Engineering a Nanobody Against an HxlR-Type Protein

The target was an HTH hxlR-type domain-containing protein, from a family of helix-turn-helix DNA-binding proteins. Its site comprised a helical surface and two strands joined by a proline-rich loop.

Target sequence: MQTDVNKERICPVAKTLSLIGGKWKGLLIYRLIDGKKRFNELQRMNPRISHRSLTLQLRELEASGLIKRTVYPVIPPKVEYELTELGQSMKPIIIAMYQWGRDYQDKESEGTASAKQTR

Starting nanobody: EVQLVESGGGLVRAGGSLRLSCAASLRTSSYSIIVMGWFRQDPGKEREFVAAINLYDGSTSYPDSVKGRFTISKDNARNAVYLQMNNLKPEDTAVYYCAVYLENIDTLDQKEYWGQGTQVTVSS

Predicted structure:
């Protein structure tokens, strides 16, 4: 007989993907590793994201506790985003993704260049 | 979509005090008020920042010219802010404008609104 515990717990990999998965969230965490950014800075660093999508992604990351949004009491208001301590703890994961992706892209370039040379 | 009610200006002797008030009525649920504050301006001069307050966390900002003499405070129930101006100097004579910054809940776009201005005159 199954006990009454843990009926809502999912695989930890699935949990991580629920927090940083999708097209943009991991990339936004990557862009924030080295410090605070304003909305327009993040959009310029990721020019294919729409304004609406960036707004949604940042809101979801804030709700997950991975980033914080600060509104400074200056006129006009300054708004900045930065990783929380929890968000900073994602850094080893993000760097591993970067390194694996870079190595994968390097292999694609070598394979493509070799194929073109035999023609 | 915002109505502002300003009050509290007038004539006061140097060393005196005044308290400015600015209340905002927000007629839409699409925006929230994030920051309120004051600028001041003499004719022919640029506007000078005076004070601002974040309505969520209560943090404040002042320039050196008024720090220690002016205090901004909030009343979230009324969407109102108050500027207590102590130890007034003739150099504080200006029109004081309430500034209100809204943020769209969904898009984060900001809008700014300004009051009509309140004259403060400090005589020596």

Residues are numbered sequentially along each chain, not by an antibody scheme. All structures and binding outcomes were predicted by computation rather than measured.

1. The first mutant carried Gln110→Val, at a CDR3 residue that only grazed target Pro77 and Val79. The mutation compromised predicted affinity. No reliable pose emerged, and such marginal contacts did not explain the loss.

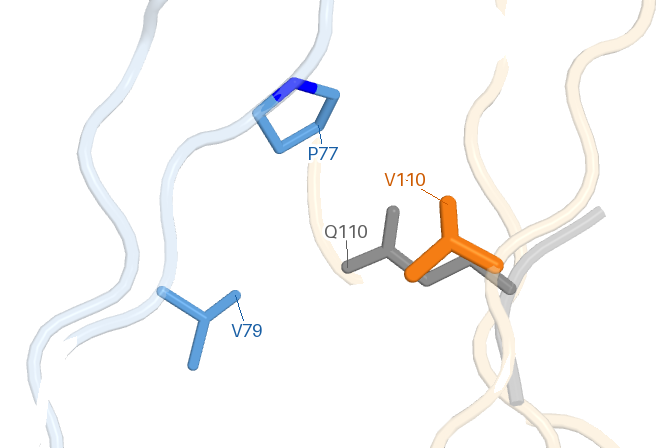
Gln110→Val near target Pro77 and Val79, with the old side chain gray, the new one orange and target residues blue. Throughout, dashed lines are the polar contacts of just the one model drawn; the description keeps to bonds found in a majority of the models.

2. Gly37→Met/Tyr101→Ala/Ile105→Val changed a CDR1 glycine bordering target Ile75, a CDR3 tyrosine packed against target Ile75, Pro76 and Pro77, and a CDR3 isoleucine whose backbone hydrogen-bonded to target Arg59. Together they were predicted to impair binding severely, leaving no dependable pose. Losing the aromatic ring was a plausible cause, but was not isolated.

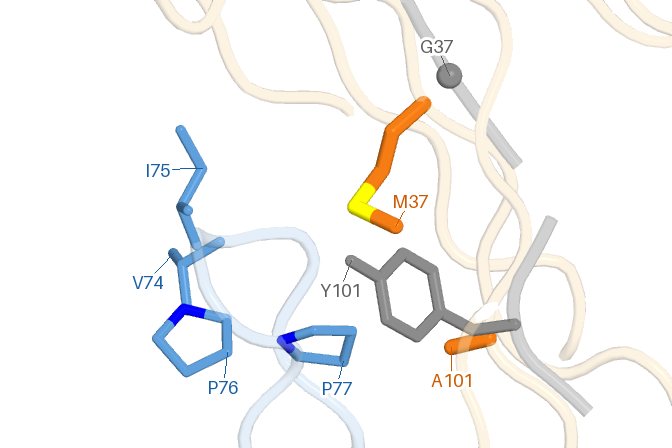
Tyr101→Ala and Gly37→Met with target Val74, Ile75, Pro76 and Pro77.

3. Glu103→Asp shortened the CDR3 side chain that formed a salt bridge with target Arg69. In this binder, it greatly reduced predicted binding. The complex could not be modelled confidently, perhaps because aspartate kept the charge but lacked the reach.

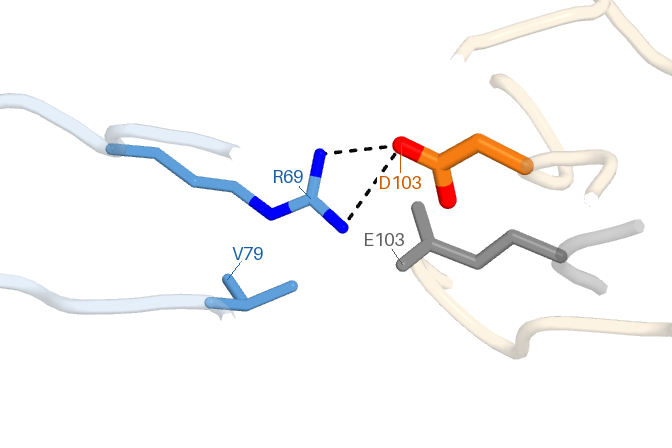
Glu103→Asp with target Arg69 and Val79.

4. Ser61→Ile replaced a CDR2 serine resting on target Pro73. The mutation sharply compromised computed affinity. No convincing pose remained, suggesting that a branched side chain fitted poorly against the loop.

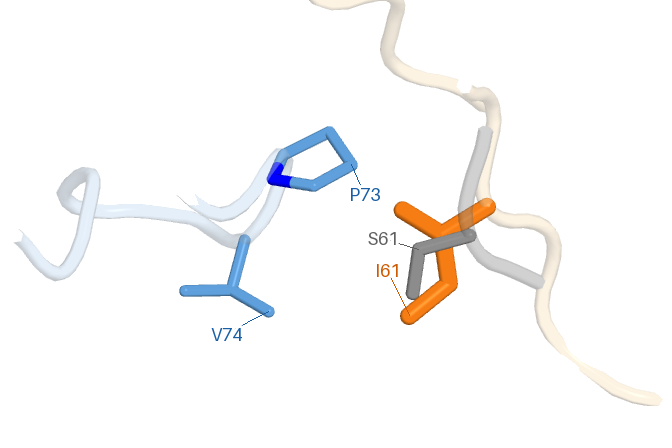
Ser61→Ile beside target Pro73 and Val74.

5. Leu108→Ser replaced a CDR3 leucine packed against target Thr55. It was predicted to improve binding greatly, and this mutant displaced the starting nanobody as the best design so far. Serine packed against target Phe39 and hydrogen-bonded to Thr55 through both backbone and side chain. Binder Asp106 gained packing and a salt bridge with target Arg52, and binder Ile34 reached target Val71. A small polar residue probably let CDR3 settle against the helices.

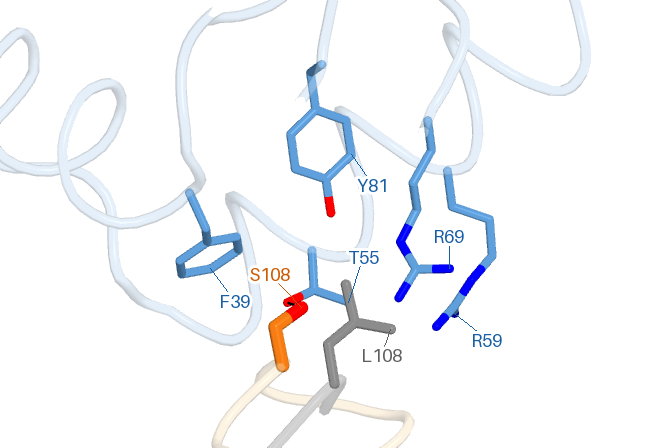
Leu108→Ser with target Phe39, Thr55 and Arg59.

6. Gln110→Ile, added to the Ser108 design, replaced the glutamine lying loosely beside target Pro77 and Val79. In this binder, it boosted predicted binding and was kept. Isoleucine merely brushed Val79, while binder Ala52 gained packing against target Val74. The contacts did not explain why isoleucine helped where valine, tried before Ser108 was present, had hurt.

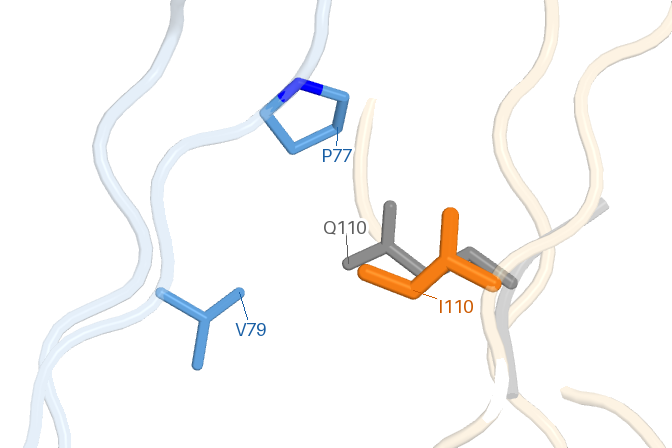
Gln110→Ile near target Pro77 and Val79.

7. Ile34→Asn/Gly37→Pro/Thr107→Phe altered a CDR1 isoleucine packed against target Val71 and Pro77, the glycine near target Ile75, and a CDR3 threonine that lay against target Arg52 and hydrogen-bonded through its backbone to target Thr55. The mutations severely compromised predicted affinity. No reliable pose was found; lost packing, backbone strain or added bulk could each have contributed.

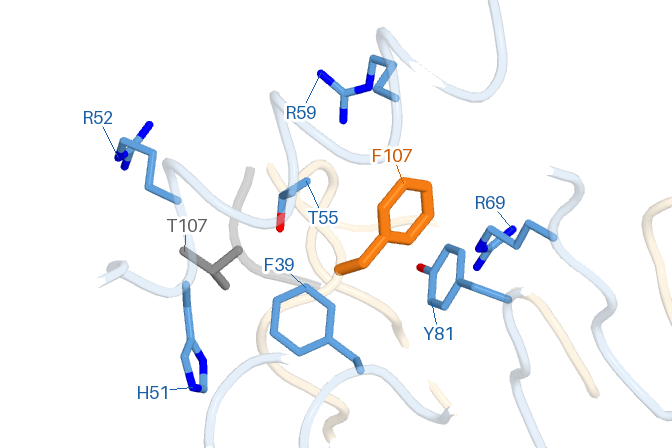
Thr107→Phe laid onto the earlier pose, with target Phe39, His51, Arg52 and Thr55.

8. Ile110→Pro replaced the isoleucine that skimmed target Val79. It was predicted to impair binding greatly. Proline made no lasting contact, and binder Ile34, Phe49 and Ala52 lost packing against target Pro77, Ile75 and Val74, respectively, although binder Val35 gained target Pro73 and Ile75. Proline's rigidity may have reshaped CDR3 and shifted the grip on the target loop.

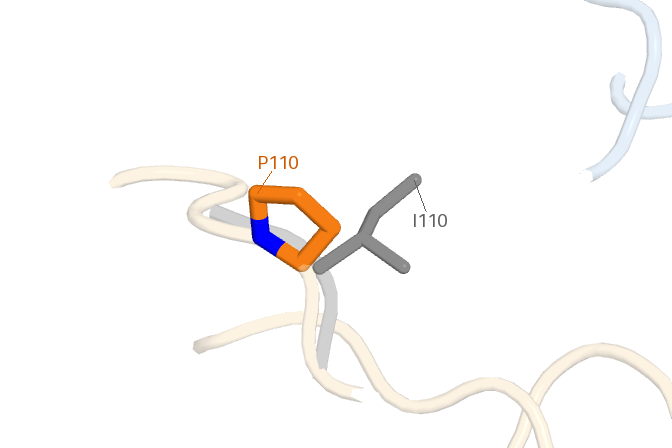
Ile110→Pro, with the previous binder laid onto the new pose.

9. Gly37→Ser/Ala52→Ile/Ser61→Ile enlarged three small binder residues. Gly37 bordered target Ile75, Ala52 packed against target Pro73, Val74 and Ile75, and Ser61 by now both rested on Pro73 and hydrogen-bonded to its backbone. In this binder, the combination sharply reduced predicted binding. No dependable pose survived, possibly through crowding, though no single mutation could be blamed.

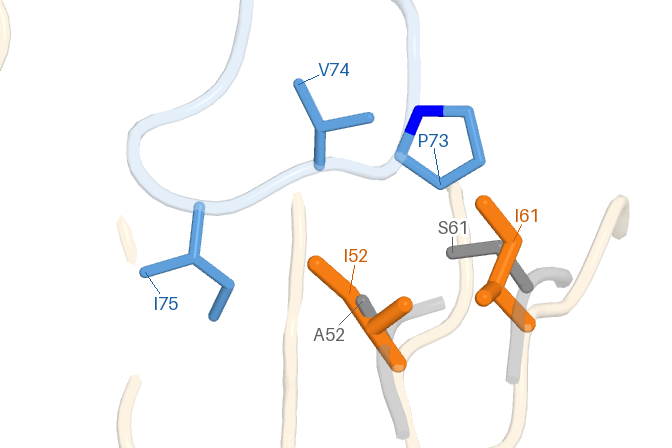
Ala52→Ile and Ser61→Ile with target Pro73, Val74 and Ile75.

10. Val35→Trp replaced a CDR1 valine packed against target Pro77. The mutation heavily compromised computed affinity. The nanobody could not be placed with confidence, probably because the indole ring needed more room than the loop allowed.

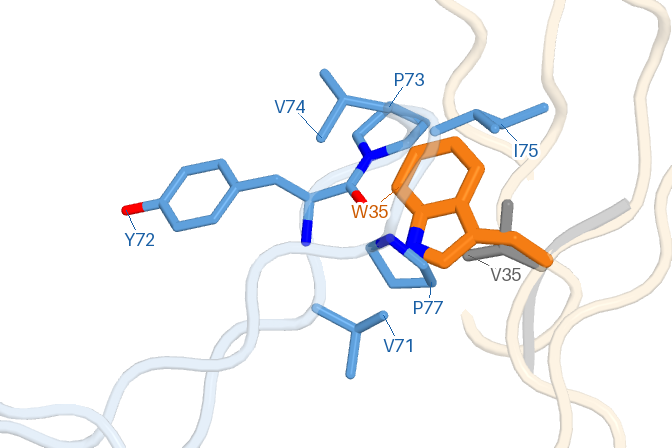
Val35→Trp laid onto the earlier pose, with target Val71 through Ile75 and Pro77.

11. Ser61→Tyr exchanged the serine bonded to the backbone of target Pro73 for an aromatic residue. It was predicted to impair binding. Tyrosine packed against target Pro73 and Val74 without the hydrogen bond, and the extra contact apparently did not repay its bulk.

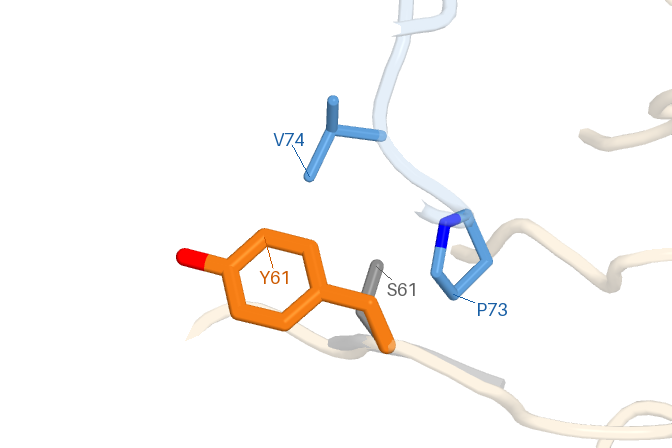
Ser61→Tyr beside target Pro73 and Val74.

12. Ser108→Tyr replaced the serine that touched target Phe39 and hydrogen-bonded to Thr55. In this binder, it greatly reduced predicted binding. Tyrosine packed against target Thr55 and Arg69 but lost serine's hydrogen bonds. Despite some new packing elsewhere, binder Asp106 lost its backbone bond to Thr55, and binder Thr107 and Ile34 lost packing against target Arg52 and Pro77, respectively. Like leucine, tyrosine seemed too large to let CDR3 seat closely.

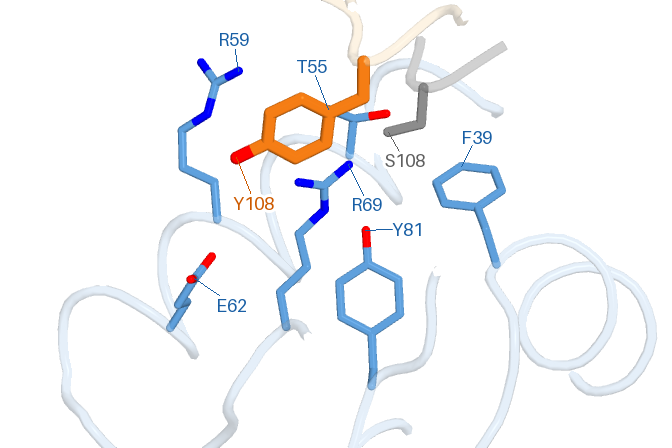
Ser108→Tyr with target Phe39, Thr55 and Arg69.

13. Ser61→Val removed the hydroxyl that bonded to the backbone of target Pro73. The mutation strongly compromised predicted affinity. Valine still touched Pro73, but without the hydrogen bond, and binder Ala52 lost its packing against target Val74. As with isoleucine, branching close to the backbone appeared especially costly.

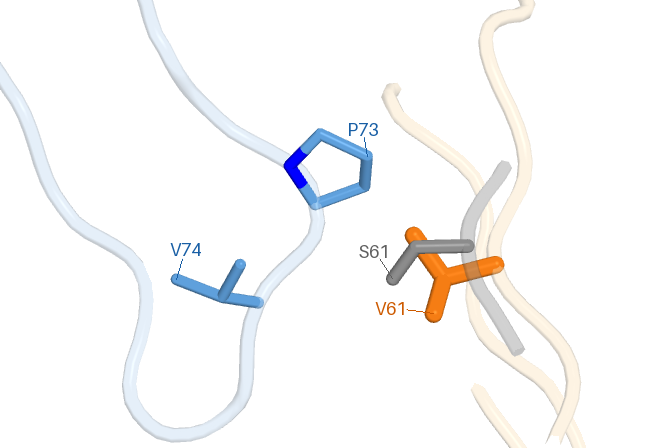
Ser61→Val beside target Pro73 and Val74.

14. Ile53→Met/Thr60→Ala/Ser61→Gly changed two CDR2 residues that scarcely reached target Pro73, along with the serine bonded to it. The set was predicted to improve binding and gave the best design so far. All three new residues only grazed Pro73, while framework Phe49 of the binder gained packing against target Val74. Serine's hydrogen bond was thus dispensable here. Glycine may have made room for the loop, but its effect was not isolated.

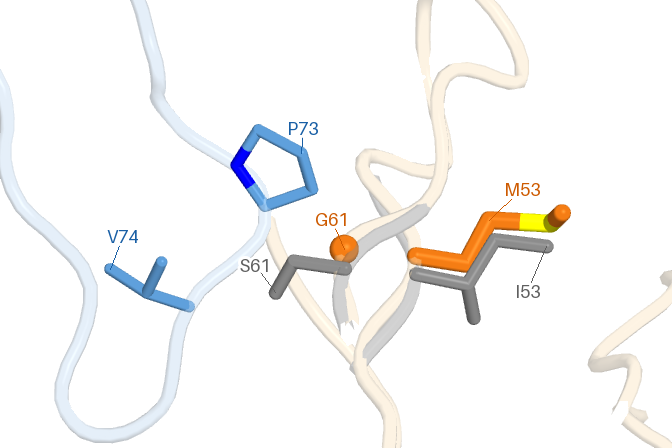
Ser61→Gly and Ile53→Met with target Pro73 and Val74.

15. Met53→Ile/Glu103→Trp/Ser108→Tyr reverted a residue bordering target Pro73 and replaced both the glutamate paired with target Arg69 and the serine engaging target Phe39 and Thr55. In this binder, the mutations greatly reduced predicted binding. No reliable pose remained, consistent with the earlier losses from single mutations at positions 103 and 108.

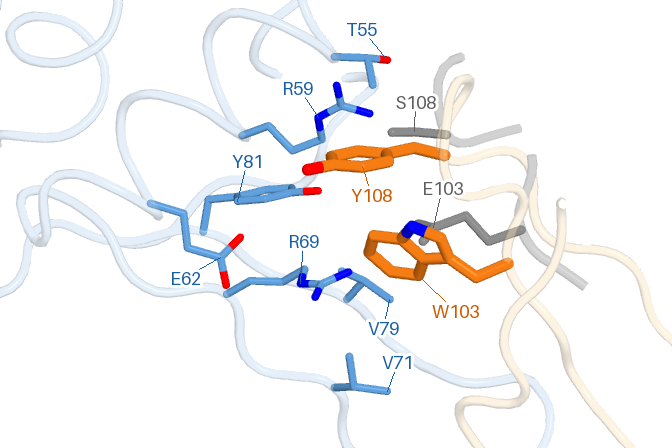
Ser108→Tyr and Glu103→Trp with target Thr55, Arg59, Arg69 and Val79.

The best design overall was mutant 14, carrying Ile53→Met/Thr60→Ala/Ser61→Gly/Leu108→Ser/Gln110→Ile. Its interface was modelled confidently, and it was predicted to bind far better than the starting nanobody.

Final sequence: EVQLVESGGGLVRAGGSLRLSCAASLRTSSYSIIVMGWFRQDPGKEREFVAAMNLYDGSAGYPDSVKGRFTISKDNARNAVYLQMNNLKPEDTAVYYCAVYLENIDTSDIKEYWGQGTQVTVSS

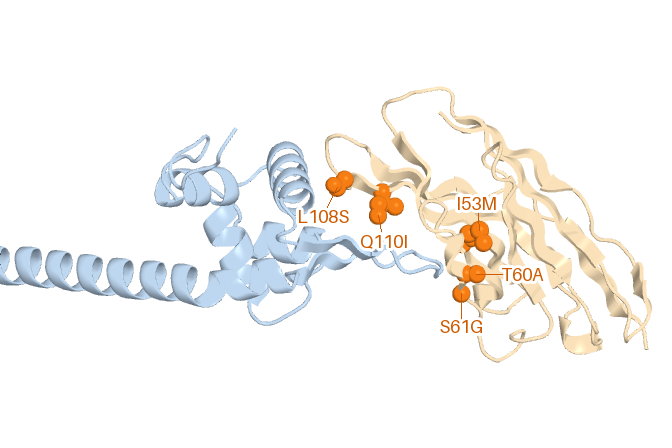
The final complex, with the target pale blue, the binder pale orange and side chains that differ from the start as orange spheres.

The predictions favored a binder that cupped the target's nonpolar stretch from Val71 to Pro77 with aliphatic Ile34, Val35 and Ala52 and aromatic Phe49 and Tyr101, while Asn54 hydrogen-bonded to the backbone of target Val71. Elsewhere they favored polar partners from CDR3: a full-length glutamate at 103 for target Arg69, Asp106 for target Arg52, and a small hydrogen-bonding residue at 108 for target Thr55. Backbone bonds from binder residues 105 to 108 to target Arg59 and Thr55, and a hydrogen bond from binder Asp109 to target His51, completed that surface. Binder position 61 fared best as serine or glycine, and 110 as isoleucine. The predictions disfavored bulk at binder positions 35, 61 and 108, branching at 61, a shorter acid at 103 and proline at 110.